Nanobody design against a LuxR family regulator from Mesorhizobium

The site on this LuxR family transcriptional regulator from Mesorhizobium posed a problem of mixed chemistry. Two arginines and a glutamate lay close together where a loop ran into a helix, while the neighbouring helical surface combined an aromatic ring and a methionine with several polar side chains. A binder had to accommodate both signs of charge as well as the nonpolar surface beside them. All structures and binding effects described here came from prediction, and none was measured in a laboratory.

Target sequence (possibly one domain of the protein): MAGLALTERLMTLTAPPPTATVRLTARERDSLALVAEGKTDWEISVILGIAEATVRFHVDNARRMLGAVNRAQAVARLVNQRLI

Starting binder, a 126-residue nanobody: DVQLVESGGGLVQAGGSLRVSCAASGRTVSDLTVGWFRQAPGKEREFVAAIKWSGGSTYYADSVKGRFTISRDSAKNTVYLQMNSLKPEDTAVYYCAATDANFPGEVSDEDNYRYWGQGTQVTVSS

The two are predicted to dock like this:
């Protein structure tokens, strides 16, 4: 087991491969970014000028597109994609 | 993933007709809401028409109602925009866009659309 194979195993365990083609709509990205700033769904609805139920739909879609199980993980993955 | 390719643009005289097409790959159009937007030089992009596959509902901007018809062909994975009675004001780059079919937001809001084509030029001469 060369050091290369161990390195690949450690990288798999510590950093999932980036999703090269994740596409968020502008509303999805803006909504999740505002969640990351600590805004409630109602506050986001006022900022974006859309219904609160529509905000929840955008955040949930963004979560699914990022492969996240909850909002906190979705925010973390959004941030990690921008750092890489 | 979904890729959208527009075709059928060109030069046409006022009063004429043209059909533009949006071919989708990666998913059937039945899973999508497909919309057409257009951008004239120096103007903001504006909504033209959309079709929701679920129920087959169609939507049109007031400026094109009665002149433009949006339709779909699931066998070819393609959405069409038939443009009749064309006016010089219809001159623009026409963009195809798509988003999830079950999205409850407004089909006229371009910020709800996930996938975008590169556009096809339509020029209407007087």
């Amino acid at each position: 087991m060369a050091g290369l194979a161990l390195t690949e195993r450690l990288m798999t365990l510590t950093a999932p491969p980036p999703t090269a083609t994740v596409r968020l709509t502008a509303r999805e990205r803006d909504s999740l970014a505002l969640v990351a700033e600590g805004k409630t769904d109602w506050e986001i609805s006022v900022i974006l000028g859309i219904a609160e139920a529509t905000v929840r739909f955008h955040v949930d879609n963004a979560r699914r597109m990022l492969g996240a199980v909850n909002r906190a993980q979705a925010v973390a993955r959004l941030v990690n994609q921008r750092l890489i | 993933d979904v890729q959208l390719v527009e075709s059928g643009g060109g030069l046409v005289q006022a009063g004429g007709s043209l059909r533009v097409s949006c071919a989708a790959s990666g998913r059937t159009v039945s899973d999508l809401t497909v919309g057409w937007f257009r951008q004239a030089p120096g103007k903001e992009r504006e909504f033209v028409a959309a079709i929701k596959w679920s129920g087959g509902s169609t939507y049109y901007a007031d400026s094109v109602k009665g002149r433009f018809t949006i339709s779909r062909d699931s066998a070819k994975n393609t959405v069409y925009l038939q443009m009749n009675s064309l006016k010089p004001e219809d001159t623009a780059v026409y963009y195809c866009a798509a988003t999830d079919a079950n999205f409850p937001g407004e089909v006229s809001d371009e910020d709800n659309y996930r996938y975008w084509g590169q556009g096809t030029q339509v020029t209407v001469s007087s």

Numbering ran sequentially along each chain, without an antibody numbering scheme. The starting nanobody bound in the model mainly through CDR3. Its Asp109 formed a salt bridge with target Arg27, its Pro104 lay against target Phe57, and its Asp111, Arg114 and Tyr115 gathered around the target stretch from Arg23 to Glu28. Framework residue Asp1 also paired with target Arg23. Each candidate was made from, and compared with, the best design so far, called the template.

Candidate 1. Against the target, the Tyr113 to Glu variant was predicted to perform worse than the template. This CDR3 tyrosine had only grazed target Thr25, yet with glutamate the binder could not be placed with confidence. The ring may have supported the shape of the loop, or the new charge may have been unwelcome near target Glu28. The starting design remained the template.

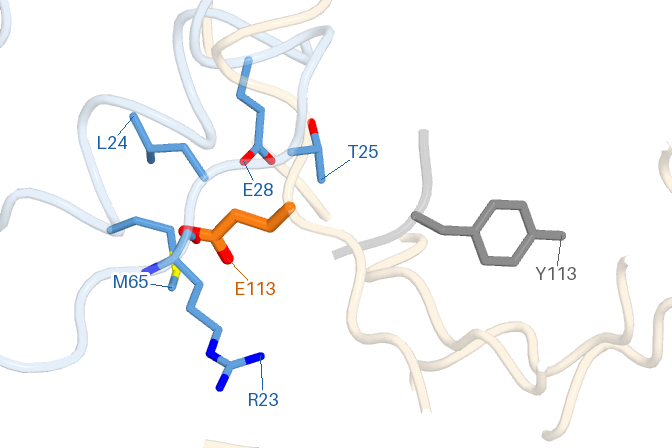
Tyr113 to Glu, laid onto the earlier pose, with the old side chain in gray, the new one in orange and target Arg23, Leu24, Thr25, Glu28 and Met65 in blue. Throughout, dashed lines are the polar contacts of just the one model drawn; some don't hold up in repeat predictions, and the text doesn't count them.

Candidate 2. The Asp111 to Leu change in CDR3 seemed to help predicted binding. Aspartate had rested against target Ala26 and Arg27, with a hydrogen bond from its backbone to that of Arg27. Leucine kept these contacts and added a backbone hydrogen bond to Ala26. The aspartate had formed no salt bridge, so a nonpolar side chain plausibly made a better partner for the alanine methyl group and the aliphatic stem of the arginine. This candidate became the template.

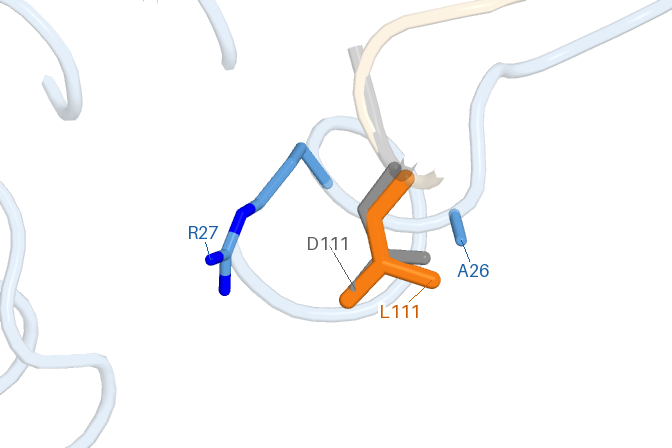
Asp111 to Leu, shown with target Ala26 and Arg27.

Candidate 3. With Tyr115 to Gln, modelled binding deteriorated relative to the template. The tyrosine, at the end of CDR3, had lain against target Arg23, whereas glutamine made only marginal contact. An aromatic ring offers an arginine a broad face that a flexible amide cannot, which may explain the loss. Tyr115 was retained.

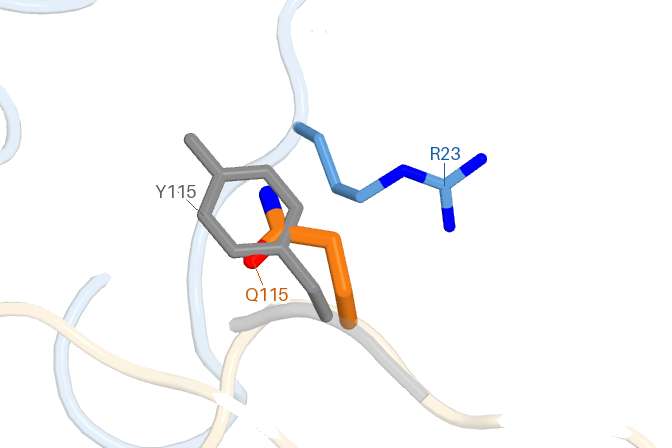
Tyr115 to Gln, shown with target Arg23.

Candidate 4. Leu111 to Val and Asn112 to Trp together gave reason to expect much weaker binding. In the template, Leu111 had sat on target Ala26 and Arg27, and its neighbour Asn112 had brushed Thr25, Arg27 and His58. The double mutant had no reliable pose. Valine brought a branch close to a hydrogen-bonding backbone and tryptophan added considerable bulk, but this candidate could not separate their effects. Neither was kept.

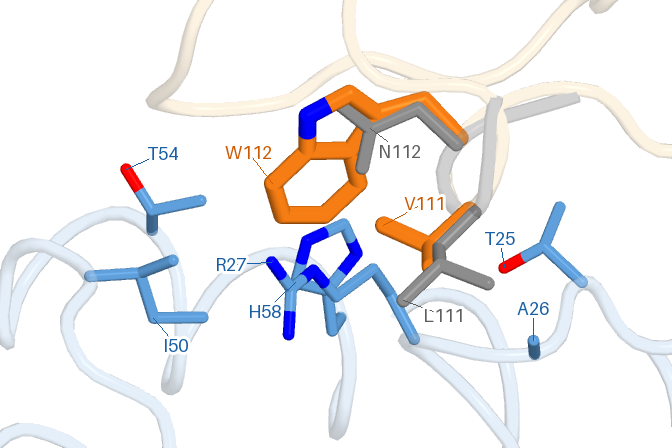
Leu111 to Val and Asn112 to Trp, laid onto the earlier pose, with target Thr25, Ala26, Arg27, Ile50, Thr54 and His58.

Candidate 5. In the mutant carrying Gly105 to Val and Leu111 to Phe, predicted binding was preserved at about the template's level. Binder Gly105 had made no lasting contact, and valine at this CDR3 position reached target Phe57. Phenylalanine at 111 reproduced the leucine's packing and backbone hydrogen bonds with target Ala26 and Arg27. The position evidently had room for a ring, although a gain from one mutation could have masked a loss from the other. The template was unchanged.

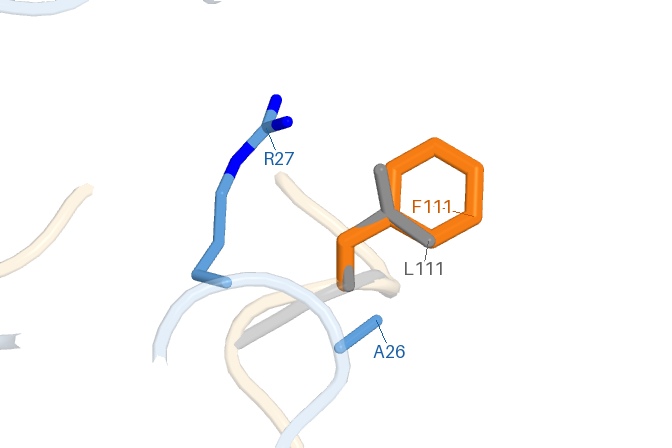
Leu111 to Phe, shown with target Ala26 and Arg27.

Candidate 6. Computed for Leu111 to Glu with Tyr115 to Thr was far weaker binding. The pair replaced both the leucine on target Ala26 and Arg27 and the ring on target Arg23, and no dependable pose emerged. Acids and arginines often pair well, but here the nonpolar and aromatic contacts may have been worth more than an extra charge. Each mutation's share of the loss was unknown, and both were dropped.

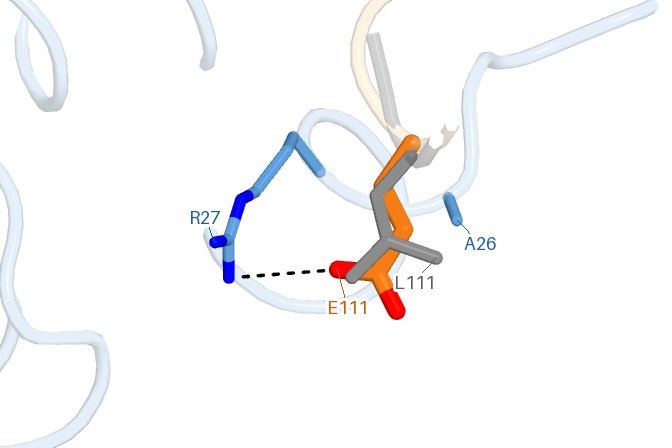
Leu111 to Glu, shown with target Ala26 and Arg27.

Candidate 7. The Tyr113 to Asp variant was predicted to perform far worse than the template. As with glutamate, a light contact with target Thr25 gave way to a complex that could not be modelled confidently. So small a contact hardly explained the loss. Both acids removed a ring and added negative charge to an already acidic CDR3, and either change could have disturbed the loop. Tyr113 stayed.

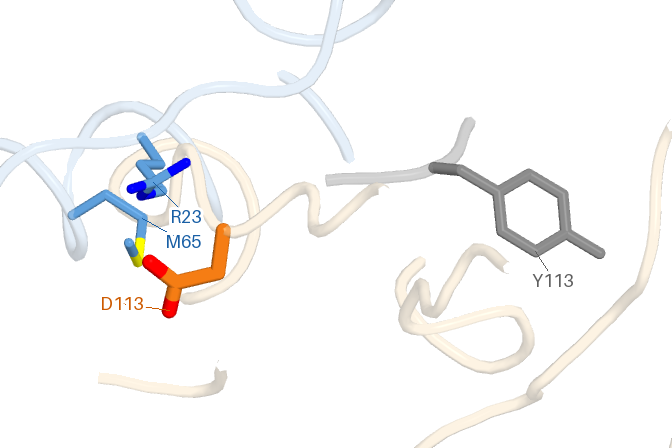
Tyr113 to Asp, laid onto the earlier pose, with target Arg23 and Met65.

Candidate 8. The combination of Asp31 to Thr and Asn112 to Ser appeared to help binding in the prediction. Binder position 31, in CDR1, had no consistent target contact before or after. At 112, the asparagine's glancing contacts were replaced by a hydrogen bond from serine to target His58. Binder Phe103 also settled against His58, while Tyr115 lost its packing on target Arg23. The small hydroxyl side chain may have fitted better beside the histidine, but neither mutation was tested alone. Both entered the template.

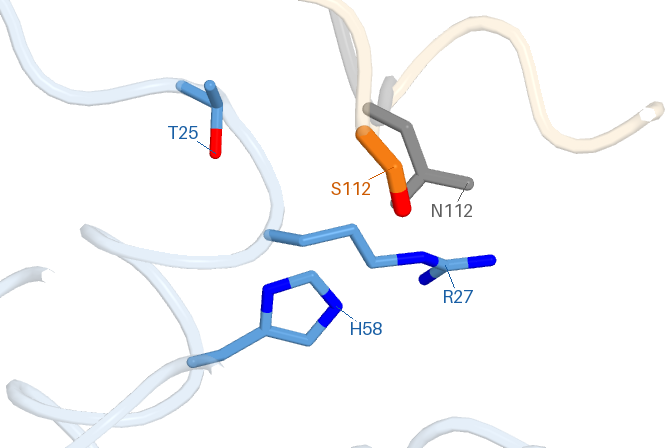
Asn112 to Ser, shown with target Thr25, Arg27 and His58.

Candidate 9. With Asp100 to Tyr, computed binding deteriorated against the new template. This CDR3 aspartate had sat near the like charge of target Glu28, but had also hydrogen bonded to target Asn61. Tyrosine removed both the repulsion and the bond, and only skimmed target Phe57. Elsewhere, binder Phe103 and Pro104 came away from His58 and Phe57, while binder Glu106 met Thr54 and Tyr115 returned to Arg23. The ring seemed to have shifted the loop without finding a good seat of its own, and it was not adopted.

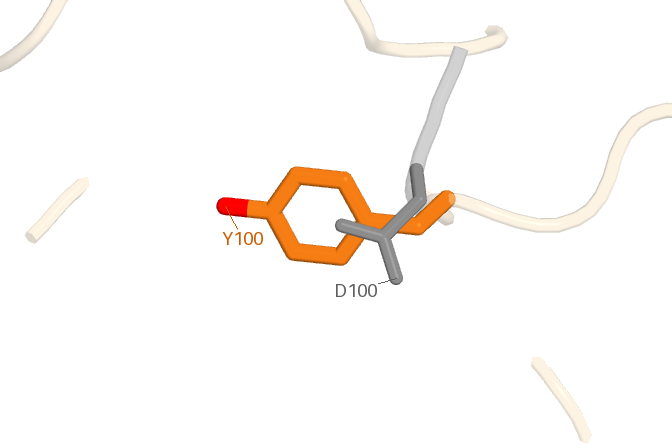
Asp100 to Tyr, with the old binder laid onto the new pose and no target residue close enough to be drawn.

Candidate 10. There was reason to expect that Leu111 to Thr made binding much weaker. The leucine had packed against target Ala26 and Arg27 and held a backbone hydrogen bond to Arg27, whereas the threonine variant had no trustworthy pose. Polarity alone was an unlikely cause, since the starting aspartate had made those same contacts. Threonine branches at its beta carbon, which may have hindered the backbone geometry needed here. Leu111 was retained.

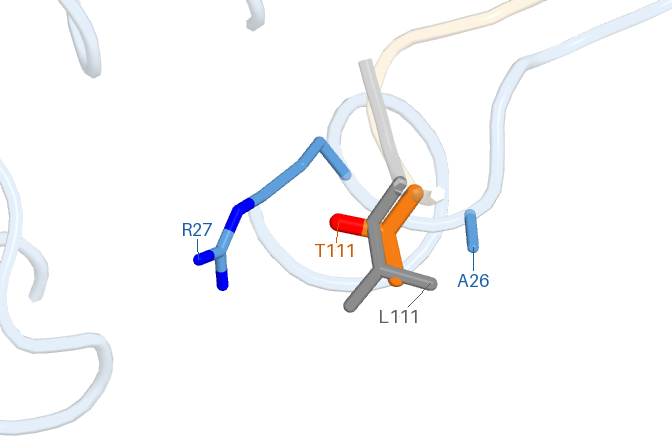
Leu111 to Thr, shown with target Ala26 and Arg27.

Candidate 11. In the single mutant Leu111 to Val, predicted binding was greatly diminished. The leucine's hold on target Ala26 and Arg27 again gave way to an uncertain placement, this time without the tryptophan of candidate 4. Valine is nonpolar like leucine but shaped like threonine, so the result pointed to beta branching as the problem. Aspartate, leucine and phenylalanine, which had all been accommodated, branch farther from the backbone. The template stayed as it was.

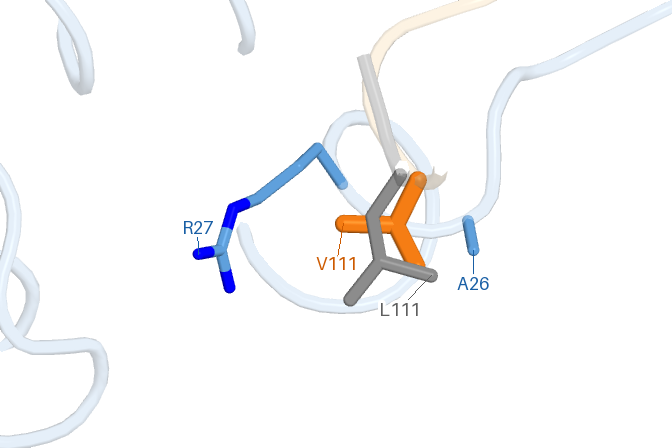
Leu111 to Val, shown with target Ala26 and Arg27.

Candidate 12. The computation for Asp100 to Trp gave weaker binding. Tryptophan packed against target Phe57 more fully than tyrosine had, but it too gave up the aspartate's hydrogen bond to target Asn61. Neither the new contact nor relief from the charge of target Glu28 compensated. The two aromatic substitutions suggested that this part of CDR3 suited a small polar residue better than a large ring. Asp100 was kept.

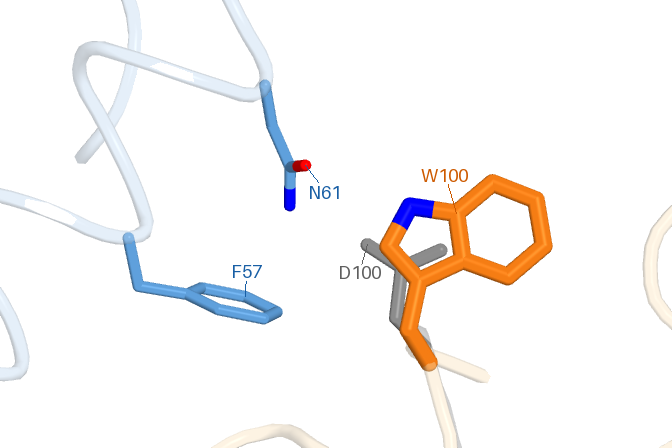
Asp100 to Trp, shown with target Phe57 and Asn61.

Candidate 13. Against the target, the Arg114 to Lys variant performed far worse than the template in the prediction. This CDR3 arginine had formed a salt bridge with target Glu28, hydrogen bonded to the backbone of Arg23, and packed against Thr25 and Met65. Lysine kept the salt bridge and the Thr25 contact but lost the others. Positive charge was apparently not enough, and the flat guanidinium group, with its several hydrogen bond donors, probably let arginine engage these partners at once. Arg114 stayed.

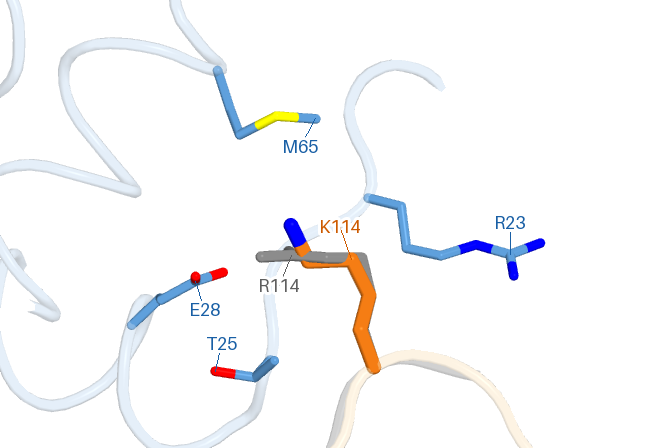
Arg114 to Lys, with the old binder laid onto the new pose, shown with target Arg23, Thr25, Glu28 and Met65.

Candidate 14. The Glu106 to Val change seemed to help modelled binding. The CDR3 glutamate had made no persistent contact in the template, while valine packed against target Thr54, plausibly because a compact nonpolar group suited the threonine's methyl group. Other contacts shifted too. Binder Ala101 replaced Pro104 on target Phe57, binder Phe103 left His58, and Asp100 lost its hydrogen bond to Asn61, so none of those earlier contacts appeared essential. This candidate became the template.

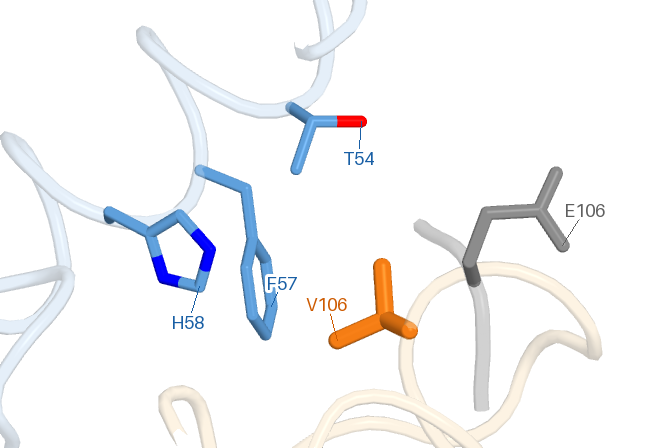
Glu106 to Val, shown with target Thr54, Phe57 and His58.

Candidate 15. With Ser108 to Ala, predicted binding held steady. Neither side chain at this CDR3 position engaged the target consistently, which fitted the small consequence of removing a hydroxyl group. The template kept its serine.

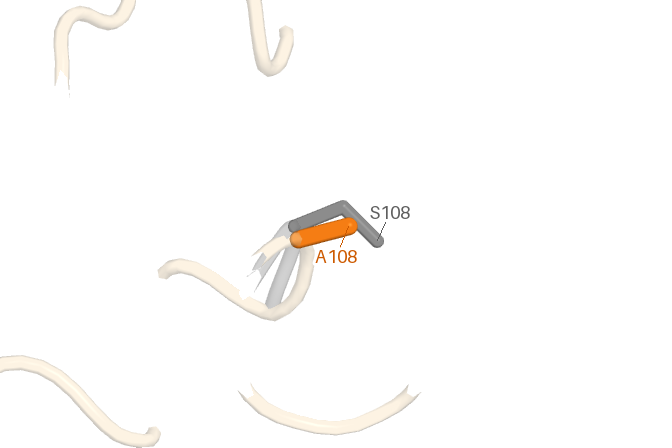
Ser108 to Ala, with no target residue close enough to be drawn.

Candidate 16. Leu111 to Asp together with Arg114 to Ala was expected to make binding much weaker. The first restored the starting residue opposite target Ala26 and Arg27, and the second removed the side chain that had engaged target Arg23, Thr25, Glu28 and Met65. No convincing pose remained. Aspartate had supported a pose at the start and even lysine had been costly at 114, so loss of the arginine was the likelier main cause, though it was not isolated. Neither mutation was kept.

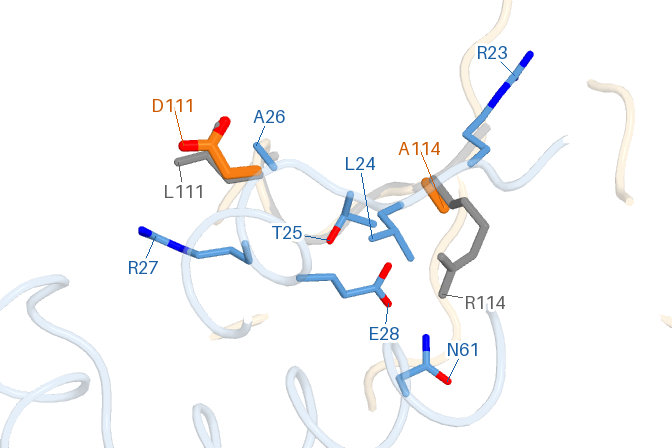
Arg114 to Ala and Leu111 to Asp, shown with target Arg23, Leu24, Thr25, Ala26, Arg27, Glu28 and Asn61.

The best design overall was candidate 14, which carried Asp31 to Thr, Glu106 to Val, Asp111 to Leu and Asn112 to Ser. Its predicted binding was far better than that of the starting nanobody, and its interface was modelled with moderate confidence.

Final sequence: DVQLVESGGGLVQAGGSLRVSCAASGRTVSTLTVGWFRQAPGKEREFVAAIKWSGGSTYYADSVKGRFTISRDSAKNTVYLQMNSLKPEDTAVYYCAATDANFPGVVSDELSYRYWGQGTQVTVSS

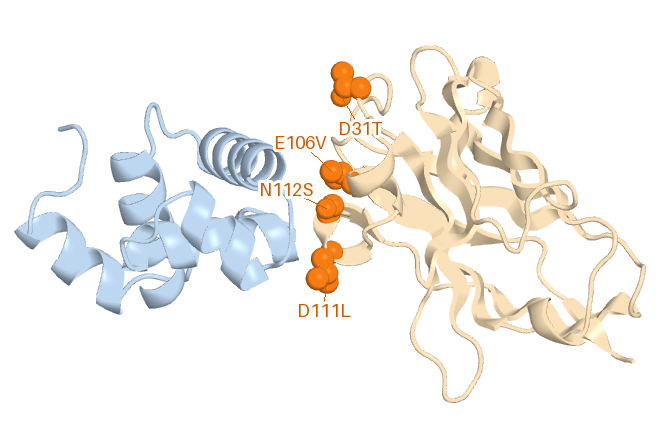
The final complex, with the target in pale blue, the binder in pale orange and the side chains that differ from the start as orange spheres.

The predictions favored a binder anchored on the target stretch from Arg23 to Glu28. Binder position 114 called for arginine, which paired with Glu28, bonded to the Arg23 backbone and packed against Thr25 and Met65. Position 111 did best with leucine, which covered Ala26 and Arg27 while its backbone hydrogen bonded to theirs. Tyrosine was preferred at 115, against Arg23, and at 113, despite little direct contact there. Binder Asp1 and Asp109 supplied salt bridges to the two target arginines, although neither was varied.

On the neighbouring helical surface, the predictions favored small nonpolar side chains, with binder Val106 on Thr54 and Ala101 on Phe57. Ser112 and Thr31 were supported only as a pair, and neither figured among the final design's main contacts. The choices to avoid, according to the models, were beta-branched residues at 111, acids at 113, lysine in place of Arg114, glutamine at 115, and large aromatics at 100, even though they removed a like charge near target Glu28.